Client: Here is the target, a leucine rich repeat variant protein from Pseudomonadota: MIHSAEEFIALRDSDNKEEYDRSAFEEAPLAVWRDLIQRYPDYRRWVAHNKTVPVEILAELCNYGPDIRQFVATKRRLSRELFILLSQDPAATVRQSIAANKKTPLDILQSLAKDEDADIADSATRNAGKRSCGANGLLSARK

And here is the starting design, a 77-residue minibinder: QLEEITEKDINKMLDLIKDIAKKYGEEAGKKAEKIAKKLVASKDKNEFYYYYNLMFNALKDEVDPEDIFDLLEDLLQ

A model of the two together, with the target as the first chain:
Amino acid sequence: MIHSAEEFIALRDSDNKEEYDRSAFEEAPLAVWRDLIQRYPDYRRWVAHNKTVPVEILAELCNYGPDIRQFVATKRRLSRELFILLSQDPAATVRQSIAANKKTPLDILQSLAKDEDADIADSATRNAGKRSCGANGLLSARK
Amino acid sequence: QLEEITEKDINKMLDLIKDIAKKYGEEAGKKAEKIAKKLVASKDKNEFYYYYNLMFNALKDEVDPEDIFDLLEDLLQ
């Protein structure tokens, strides 16, 4: 377990693979994640990169601009509420990440298939097709 | 050139690309490698968003975005 923001930073900045891997895979207390987000803006992207980071910390990261939200939108472990919120983001890069995300719920992909941005709509349609292909989606996609 | 590309940098990149190719196929791995070589050669952390968007646009239909994000973060290590 990582016990401080400074420990996380030292592990993340290390050239040692074992230390770097600890920054990506180890848990930390909520207070440590919040301290990183507040005092160390340059490390916010790497908080999002951590495989154990709680969904509530991912939600807090959404307050720090579309560039960070774009990376939060790539995470497989989003809550349904975050999938909805990020699918309606004013930034096209954020919505595009949700449209391509492997875990985006089908109903949200169906809404994104109607997005005003044609690239987002195409990505959401393709991703939804991969979810639906067992029934008759593949046959429908080629007709 | 401000820094030399080390053998460690190249080997790390190739290991990460090998994982992409194993999971998503050799064509996805080749696309990822081409862009990753440019990032490693530049070593400019300020260009992360440029290279991420370049790789994302090339691979989003084949590779899950979280794996693209992770690849680029690991390359900057």

How does it sit?

Consultant: Mainly on its third and fourth helices. Binder Phe48, Tyr49, Tyr52 and Phe69 gather around target Phe71, while binder Asp64, Glu66, Asp67 and Asp70 face a basic patch of target Lys51, Lys75 and Arg76. Every structure and outcome here is computed, and none has been tested experimentally.

Client: What is the net effect of phenylalanine 48 to methionine with phenylalanine 56 to tyrosine?

Consultant: Both are in helix 3. Phe48 rests against target Arg45 and Phe71, and Phe56 against Gln96, Ser97 and Ala100. The prediction is a large net loss in binding, with no reliable placement of the binder. Losing one ring or adding a hydroxyl to the other may spoil the fit.

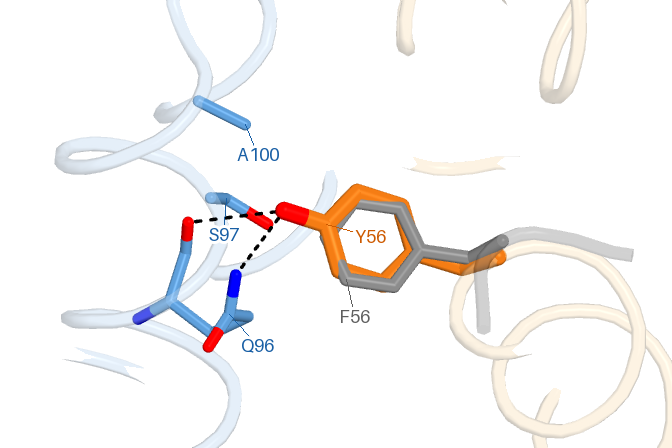
Phenylalanine 56 to tyrosine near target Gln96, Ser97 and Ala100, with the old side chain gray, the new one orange and target residues blue. Here and below, any dashes link polar atoms that lie close in one sampled model; only those that persist from model to model count as bonds in the text.

Client: Do lysine 12 to arginine and glutamate 73 to valine make a weaker binder?

Consultant: Lys12, in helix 1, has no stable contact. Glu73, in helix 4, forms salt bridges with target Arg12 and Arg45, hydrogen-bonds to Trp46 and touches His49. The variant is predicted to be stronger and becomes the current lead. Val73 keeps contact with Trp46 and His49, and the binder's new arginine grazes target Tyr20. A nonpolar group may suit those rings, though either edit could be responsible.

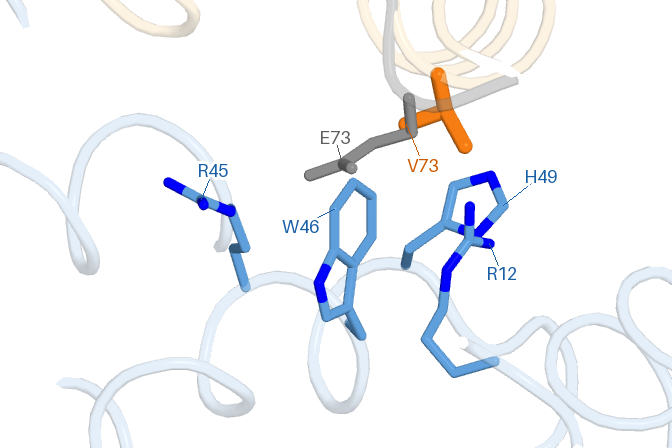
Glutamate 73 to valine beside target Arg12, Arg45, Trp46 and His49.

Client: What is the expected outcome of glutamate 66 to arginine?

Consultant: Glu66, in helix 4, pairs with target Lys51, Lys75 and Arg76. Binding is likely to be severely impaired relative to the current lead. No convincing complex emerges, presumably because a positive charge now faces a positive patch.

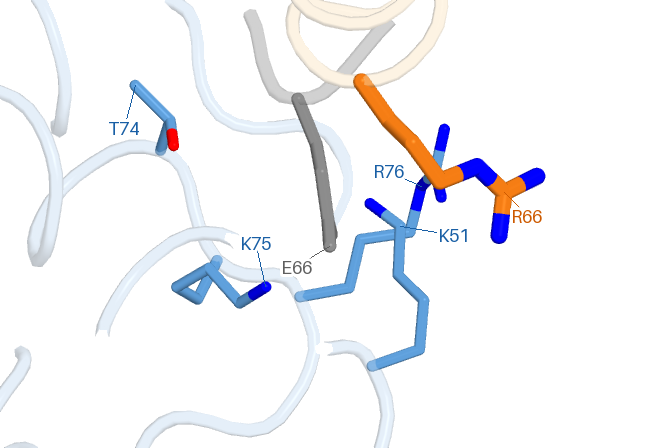
Glutamate 66 to arginine, overlaid on the earlier pose, with target Lys51, Lys75 and Arg76.

Client: Would lysine 23 to phenylalanine destabilise the complex?

Consultant: In the current lead, this helix 1 lysine has no lasting target contact. The complex is likely to be greatly destabilised. The new ring reaches target Leu138, but the contacts don't explain the loss.

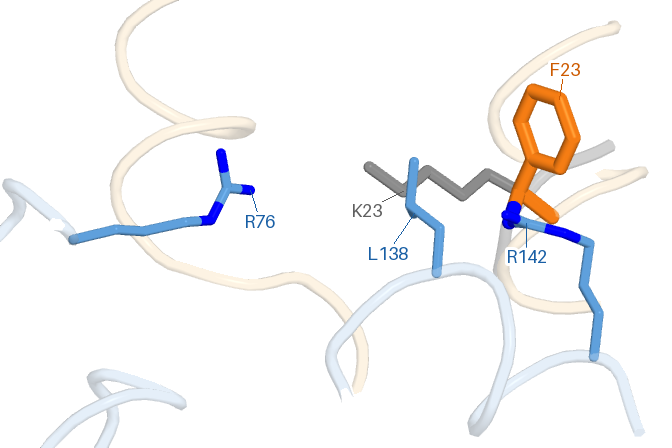
Lysine 23 to phenylalanine with target Arg76, Leu138 and Arg142.

Client: How do glutamate 33 to leucine and glutamate 66 to alanine affect binding strength?

Consultant: Glu33, in helix 2, makes no regular contact, while Glu66 holds the basic patch. Predicted binding strength decreases. Leu33 also stays clear, and Ala66 only touches target Arg76. The missing salt bridges are the likelier cause, though the edits come together.

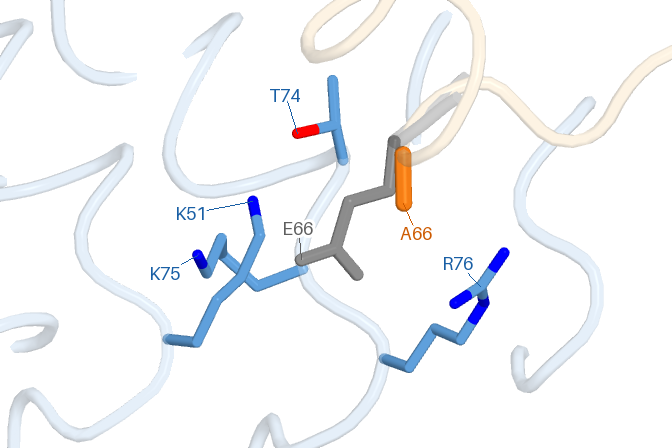
Glutamate 66 to alanine facing target Lys51, Lys75 and Arg76.

Client: What is the net effect of glutamate 66 to serine with phenylalanine 69 to leucine?

Consultant: Glu66 supplies those salt bridges, and Phe69, a turn along, lies against target His49 and Phe71. A large net loss is predicted. Ser66 merely brushes target Lys51, Thr74 and Arg76, and Leu69 keeps only Phe71. Lost charge and thinner packing may both contribute.

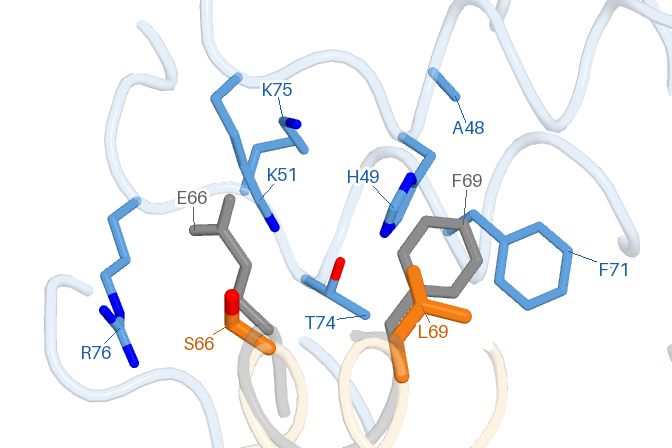
Glutamate 66 to serine and phenylalanine 69 to leucine near target His49, Lys51, Phe71 and Arg76.

Client: Is the binder weaker with tyrosine 24 to asparagine and glutamate 62 to aspartate?

Consultant: Tyr24, in helix 1, skims target Arg76, and Glu62, in a loop, skims Lys130. It is predicted to be much weaker, with no dependable pose. Such light contacts don't account for that; the binder's own fold might suffer.

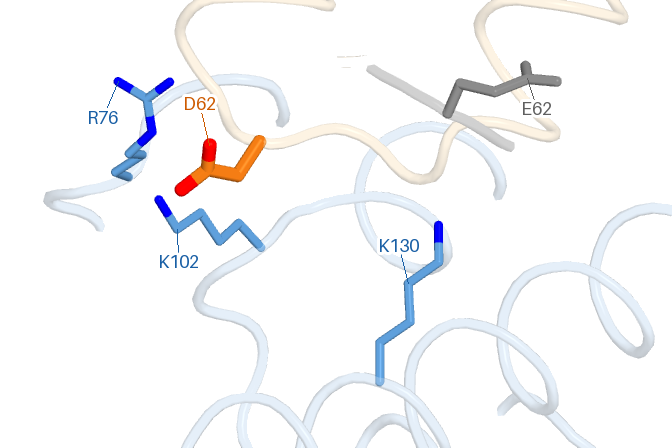
Glutamate 62 to aspartate, overlaid on the earlier pose, with target Arg76, Lys102 and Lys130.

Client: What should I expect from valine 73 to methionine?

Consultant: Val73 sits against target Trp46 and His49. Binding is likely improved, and this becomes the current lead. Met73 keeps both and reaches target Arg45, while binder Leu76 gains contact with Trp46. The hydrogen bond to His49 passes from binder Asp70 to Asp74. A longer, flexible nonpolar chain probably fills this spot better.

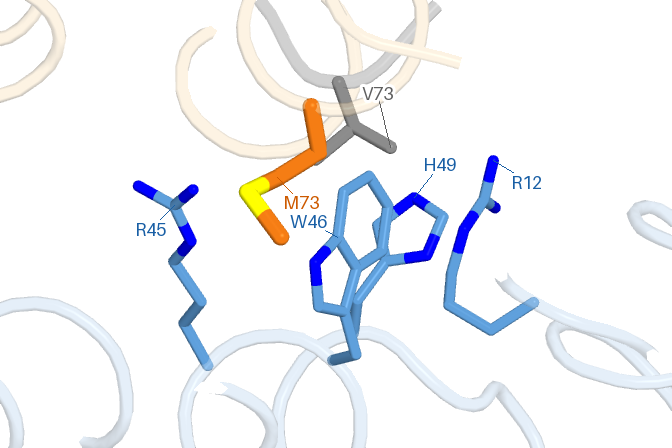
Valine 73 to methionine among target Arg45, Trp46 and His49.

Client: Would aspartate 74 to glutamine destabilise the complex?

Consultant: Asp74, in helix 4, makes that hydrogen bond to target His49. Stability likely stays about the same, so the current lead stands. Gln74 hardly reaches His49, but binder Asp70 takes the bond back, which may compensate.

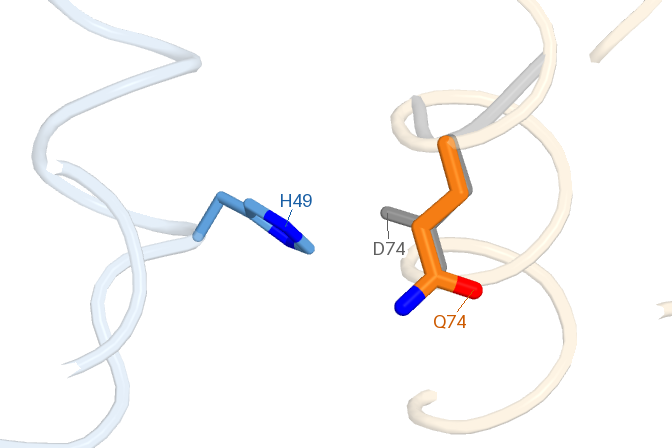
Aspartate 74 to glutamine beside target His49.

Client: What is the impact of tyrosine 49 to aspartate with proline 65 to glutamate?

Consultant: Tyr49, in helix 3, contacts target Asp67 and Phe71. Pro65, at the start of helix 4, nestles against Thr74, Ala100 and Asn101. Predicted binding strength drops sharply, and the binder finds no clear position. Both edits put charge into packed sites, and Asp49 could repel target Asp67.

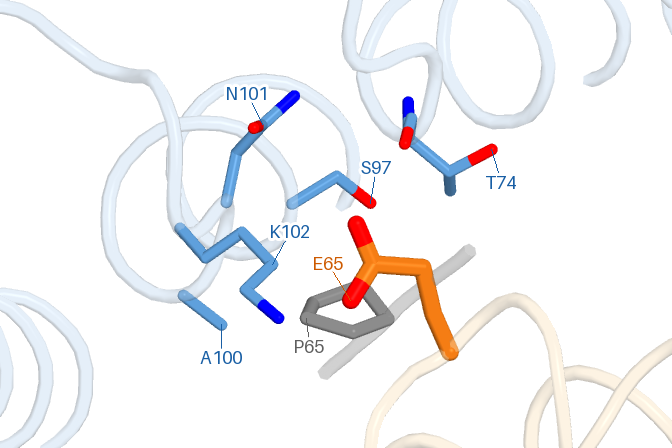
Proline 65 to glutamate near target Thr74, Ala100 and Asn101.

Client: And the net effect of proline 65 to threonine with aspartate 74 to glutamine?

Consultant: Pro65 occupies that same niche, and Asp74 bonds to target His49. A net gain is predicted, and the current lead takes on both edits. Thr65 retains proline's contacts and adds a hydrogen bond to the backbone of target Thr74, while Gln74 only grazes His49. Nearby, binder Asp64 trades its hydrogen bond with target Lys102 for a salt bridge. Since Gln74 alone changes little, the small, hydroxyl-bearing threonine probably supplies the gain.

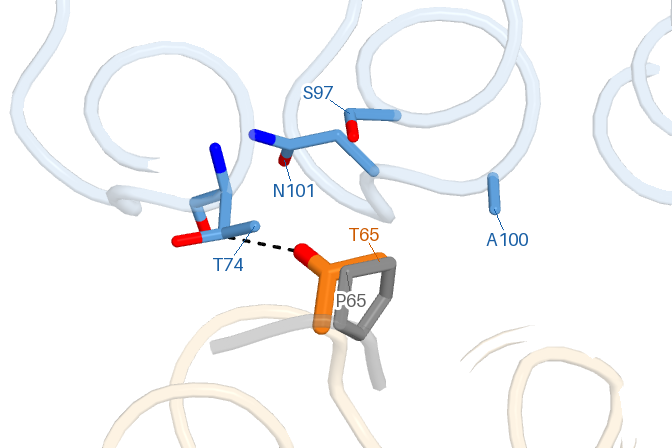
Proline 65 to threonine with target Thr74, Ala100 and Asn101.

Client: Do phenylalanine 56 to tryptophan and glutamine 77 to alanine weaken the binder?

Consultant: Phe56 lies on target Gln96 and Ser97, and the terminal Gln77 on Tyr20 and Trp46. Yes, it is predicted to be far weaker. Trp56 contacts target Thr74 instead, Ala77 scarcely reaches Trp46, and binder Phe48 and Tyr49 lose Phe71. The bigger ring may pry helix 3 away, though the shortened terminal side chain could matter too.

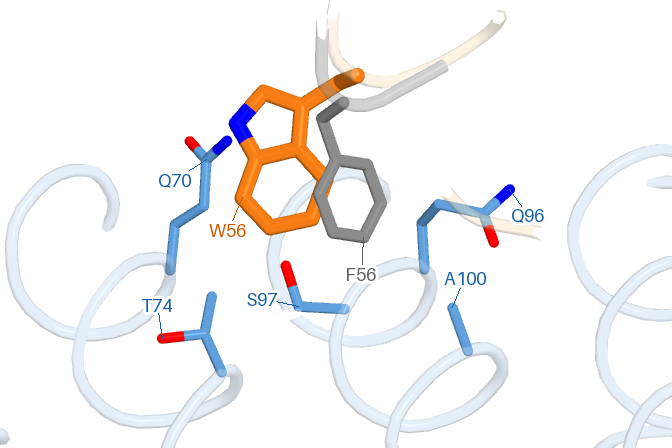
Phenylalanine 56 to tryptophan near target Thr74, Gln96 and Ser97.

Client: What is the outlook for aspartate 70 to glutamate?

Consultant: Asp70, in helix 4, touches target His49 and forms a salt bridge with Lys51. Binding is likely to be heavily impaired. Glu70 hydrogen-bonds to His49 but loses Lys51, and binder Thr65 and Glu66 lose their hydrogen bonds to target Thr74. The charge is unchanged, so the extra length probably nudges the helix out of place.

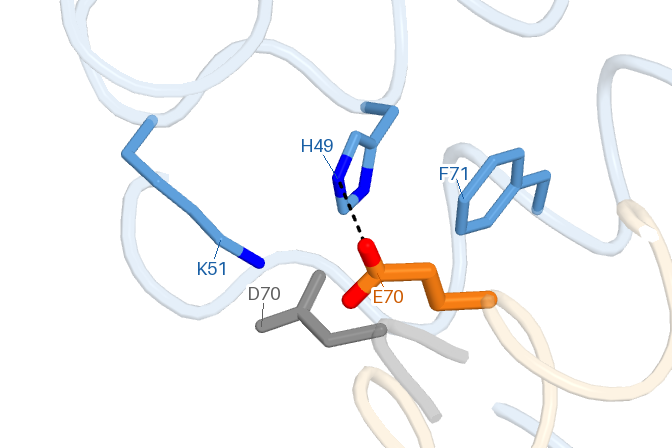
Aspartate 70 to glutamate with target His49, Lys51 and Phe71.

Client: Would arginine 12 to glutamate with aspartate 61 to methionine destabilise the complex?

Consultant: Binder Arg12 brushes target Tyr20. Asp61, in the loop before helix 4, has a salt bridge to target Arg126 and a backbone hydrogen bond to Lys130. Yes, the complex is likely destabilised. The binder docks differently, with Glu12 pairing with target Arg12 and touching Tyr20, and Met61 against Lys51. The new ion pair apparently cannot make up for the original arrangement.

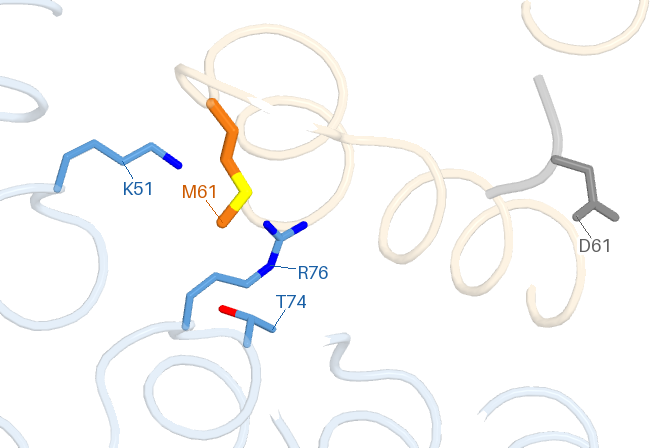
Aspartate 61 to methionine, with the old binder overlaid on the new pose, near target Lys51, Thr74 and Arg76.

Client: How does aspartate 61 to phenylalanine alone affect binding strength?

Consultant: It replaces the same link to target Arg126 and Lys130. Predicted strength falls steeply. The pose changes again, with Phe61 against target Phe25 and Lys51. Both nonpolar replacements accompany a move, suggesting that the aspartate helps fix the binder's orientation.

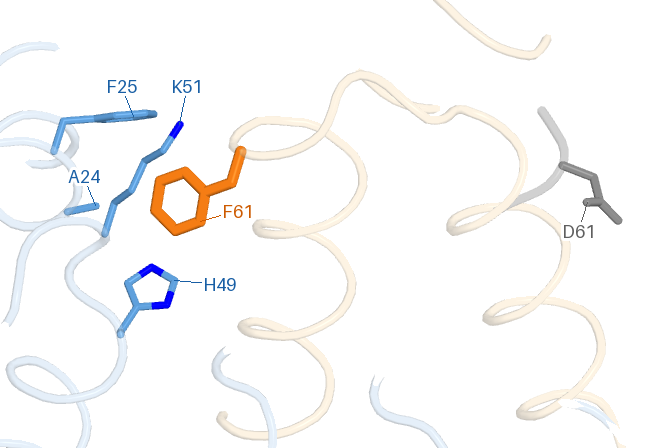
Aspartate 61 to phenylalanine, with the old binder overlaid on the new pose, near target Phe25 and Lys51.

Client: What is the net effect of aspartate 64 to glutamate with glutamine 77 to methionine?

Consultant: Asp64, just before helix 4, pairs with target Arg76 and Lys102, and Gln77 rests on Tyr20 and Trp46. The prediction is a large net loss. Both new side chains keep those partners, and helix 1 even gains contacts, so the interface offers no clear explanation.

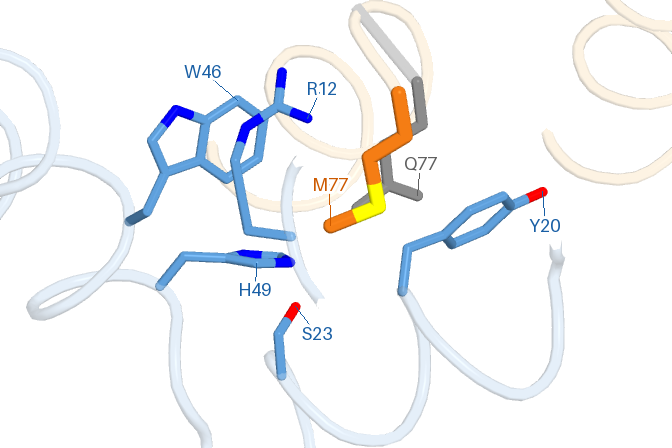
Glutamine 77 to methionine near target Tyr20 and Trp46.

Client: Does threonine 65 to arginine make a weaker binder?

Consultant: Thr65 bonds to the backbone of target Thr74 and fits against Ala100 and Asn101. Yes, it is predicted to be much weaker, with no trustworthy pose. Arginine is probably too long for this niche and brings positive charge near target Lys75, Arg76 and Lys102.

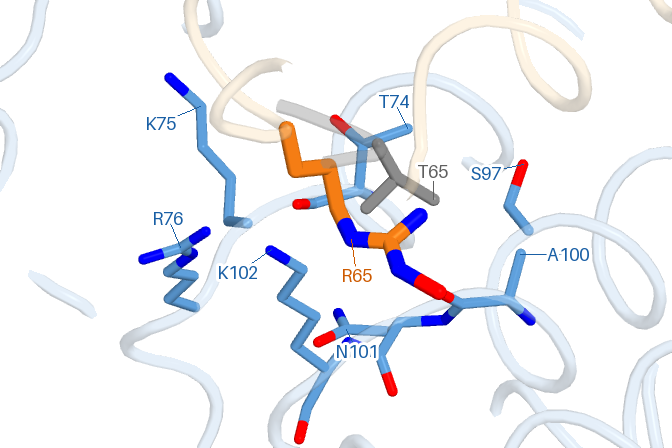
Threonine 65 to arginine amid target Thr74, Arg76, Ala100, Asn101 and Lys102.

Client: Which design comes out best?

Consultant: The one carrying Arg12, Thr65, Met73 and Gln74. It is predicted to bind far better than the start, with a confidently modelled interface: QLEEITEKDINRMLDLIKDIAKKYGEEAGKKAEKIAKKLVASKDKNEFYYYYNLMFNALKDEVDTEDIFDLLMQLLQ

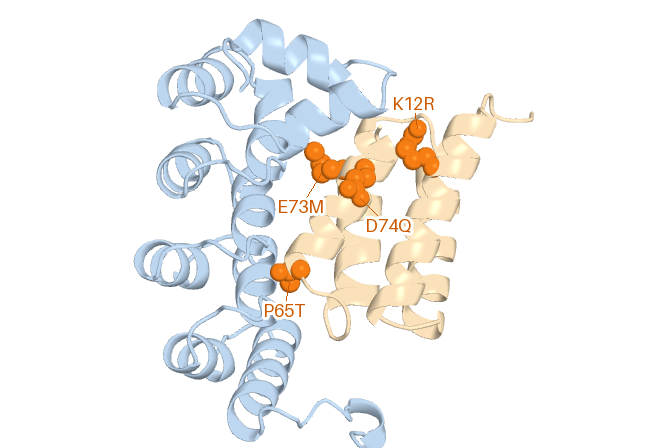
The final complex, with the target pale blue, the binder pale orange and side chains that differ from the start as orange spheres.

Client: So what does this target want from a binder?

Consultant: The predictions favor acidic residues facing its basic ones: binder Glu66 at target Lys51, Lys75 and Arg76, Asp70 at Lys51, Asp61 at Arg126, and Asp64 at Arg76 and Lys102. They favor small, uncharged threonine at binder position 65, bonding to target Thr74, and methionine at 73, against target Arg45, Trp46 and His49. They also support keeping the binder's aromatics at 48, 49, 52 and 69 around target Phe71, and Phe56 by target Gln96 and Ser97, though Tyr52 is never varied and the others change only in paired edits. Position 74 accepts aspartate or glutamine.

They argue against removing or reversing the charge at 66, long charged side chains at 65, nonpolar ones at 61 and phenylalanine at 23. Even lengthening Asp70 to glutamate is disfavored, so reach appears to matter as well as charge.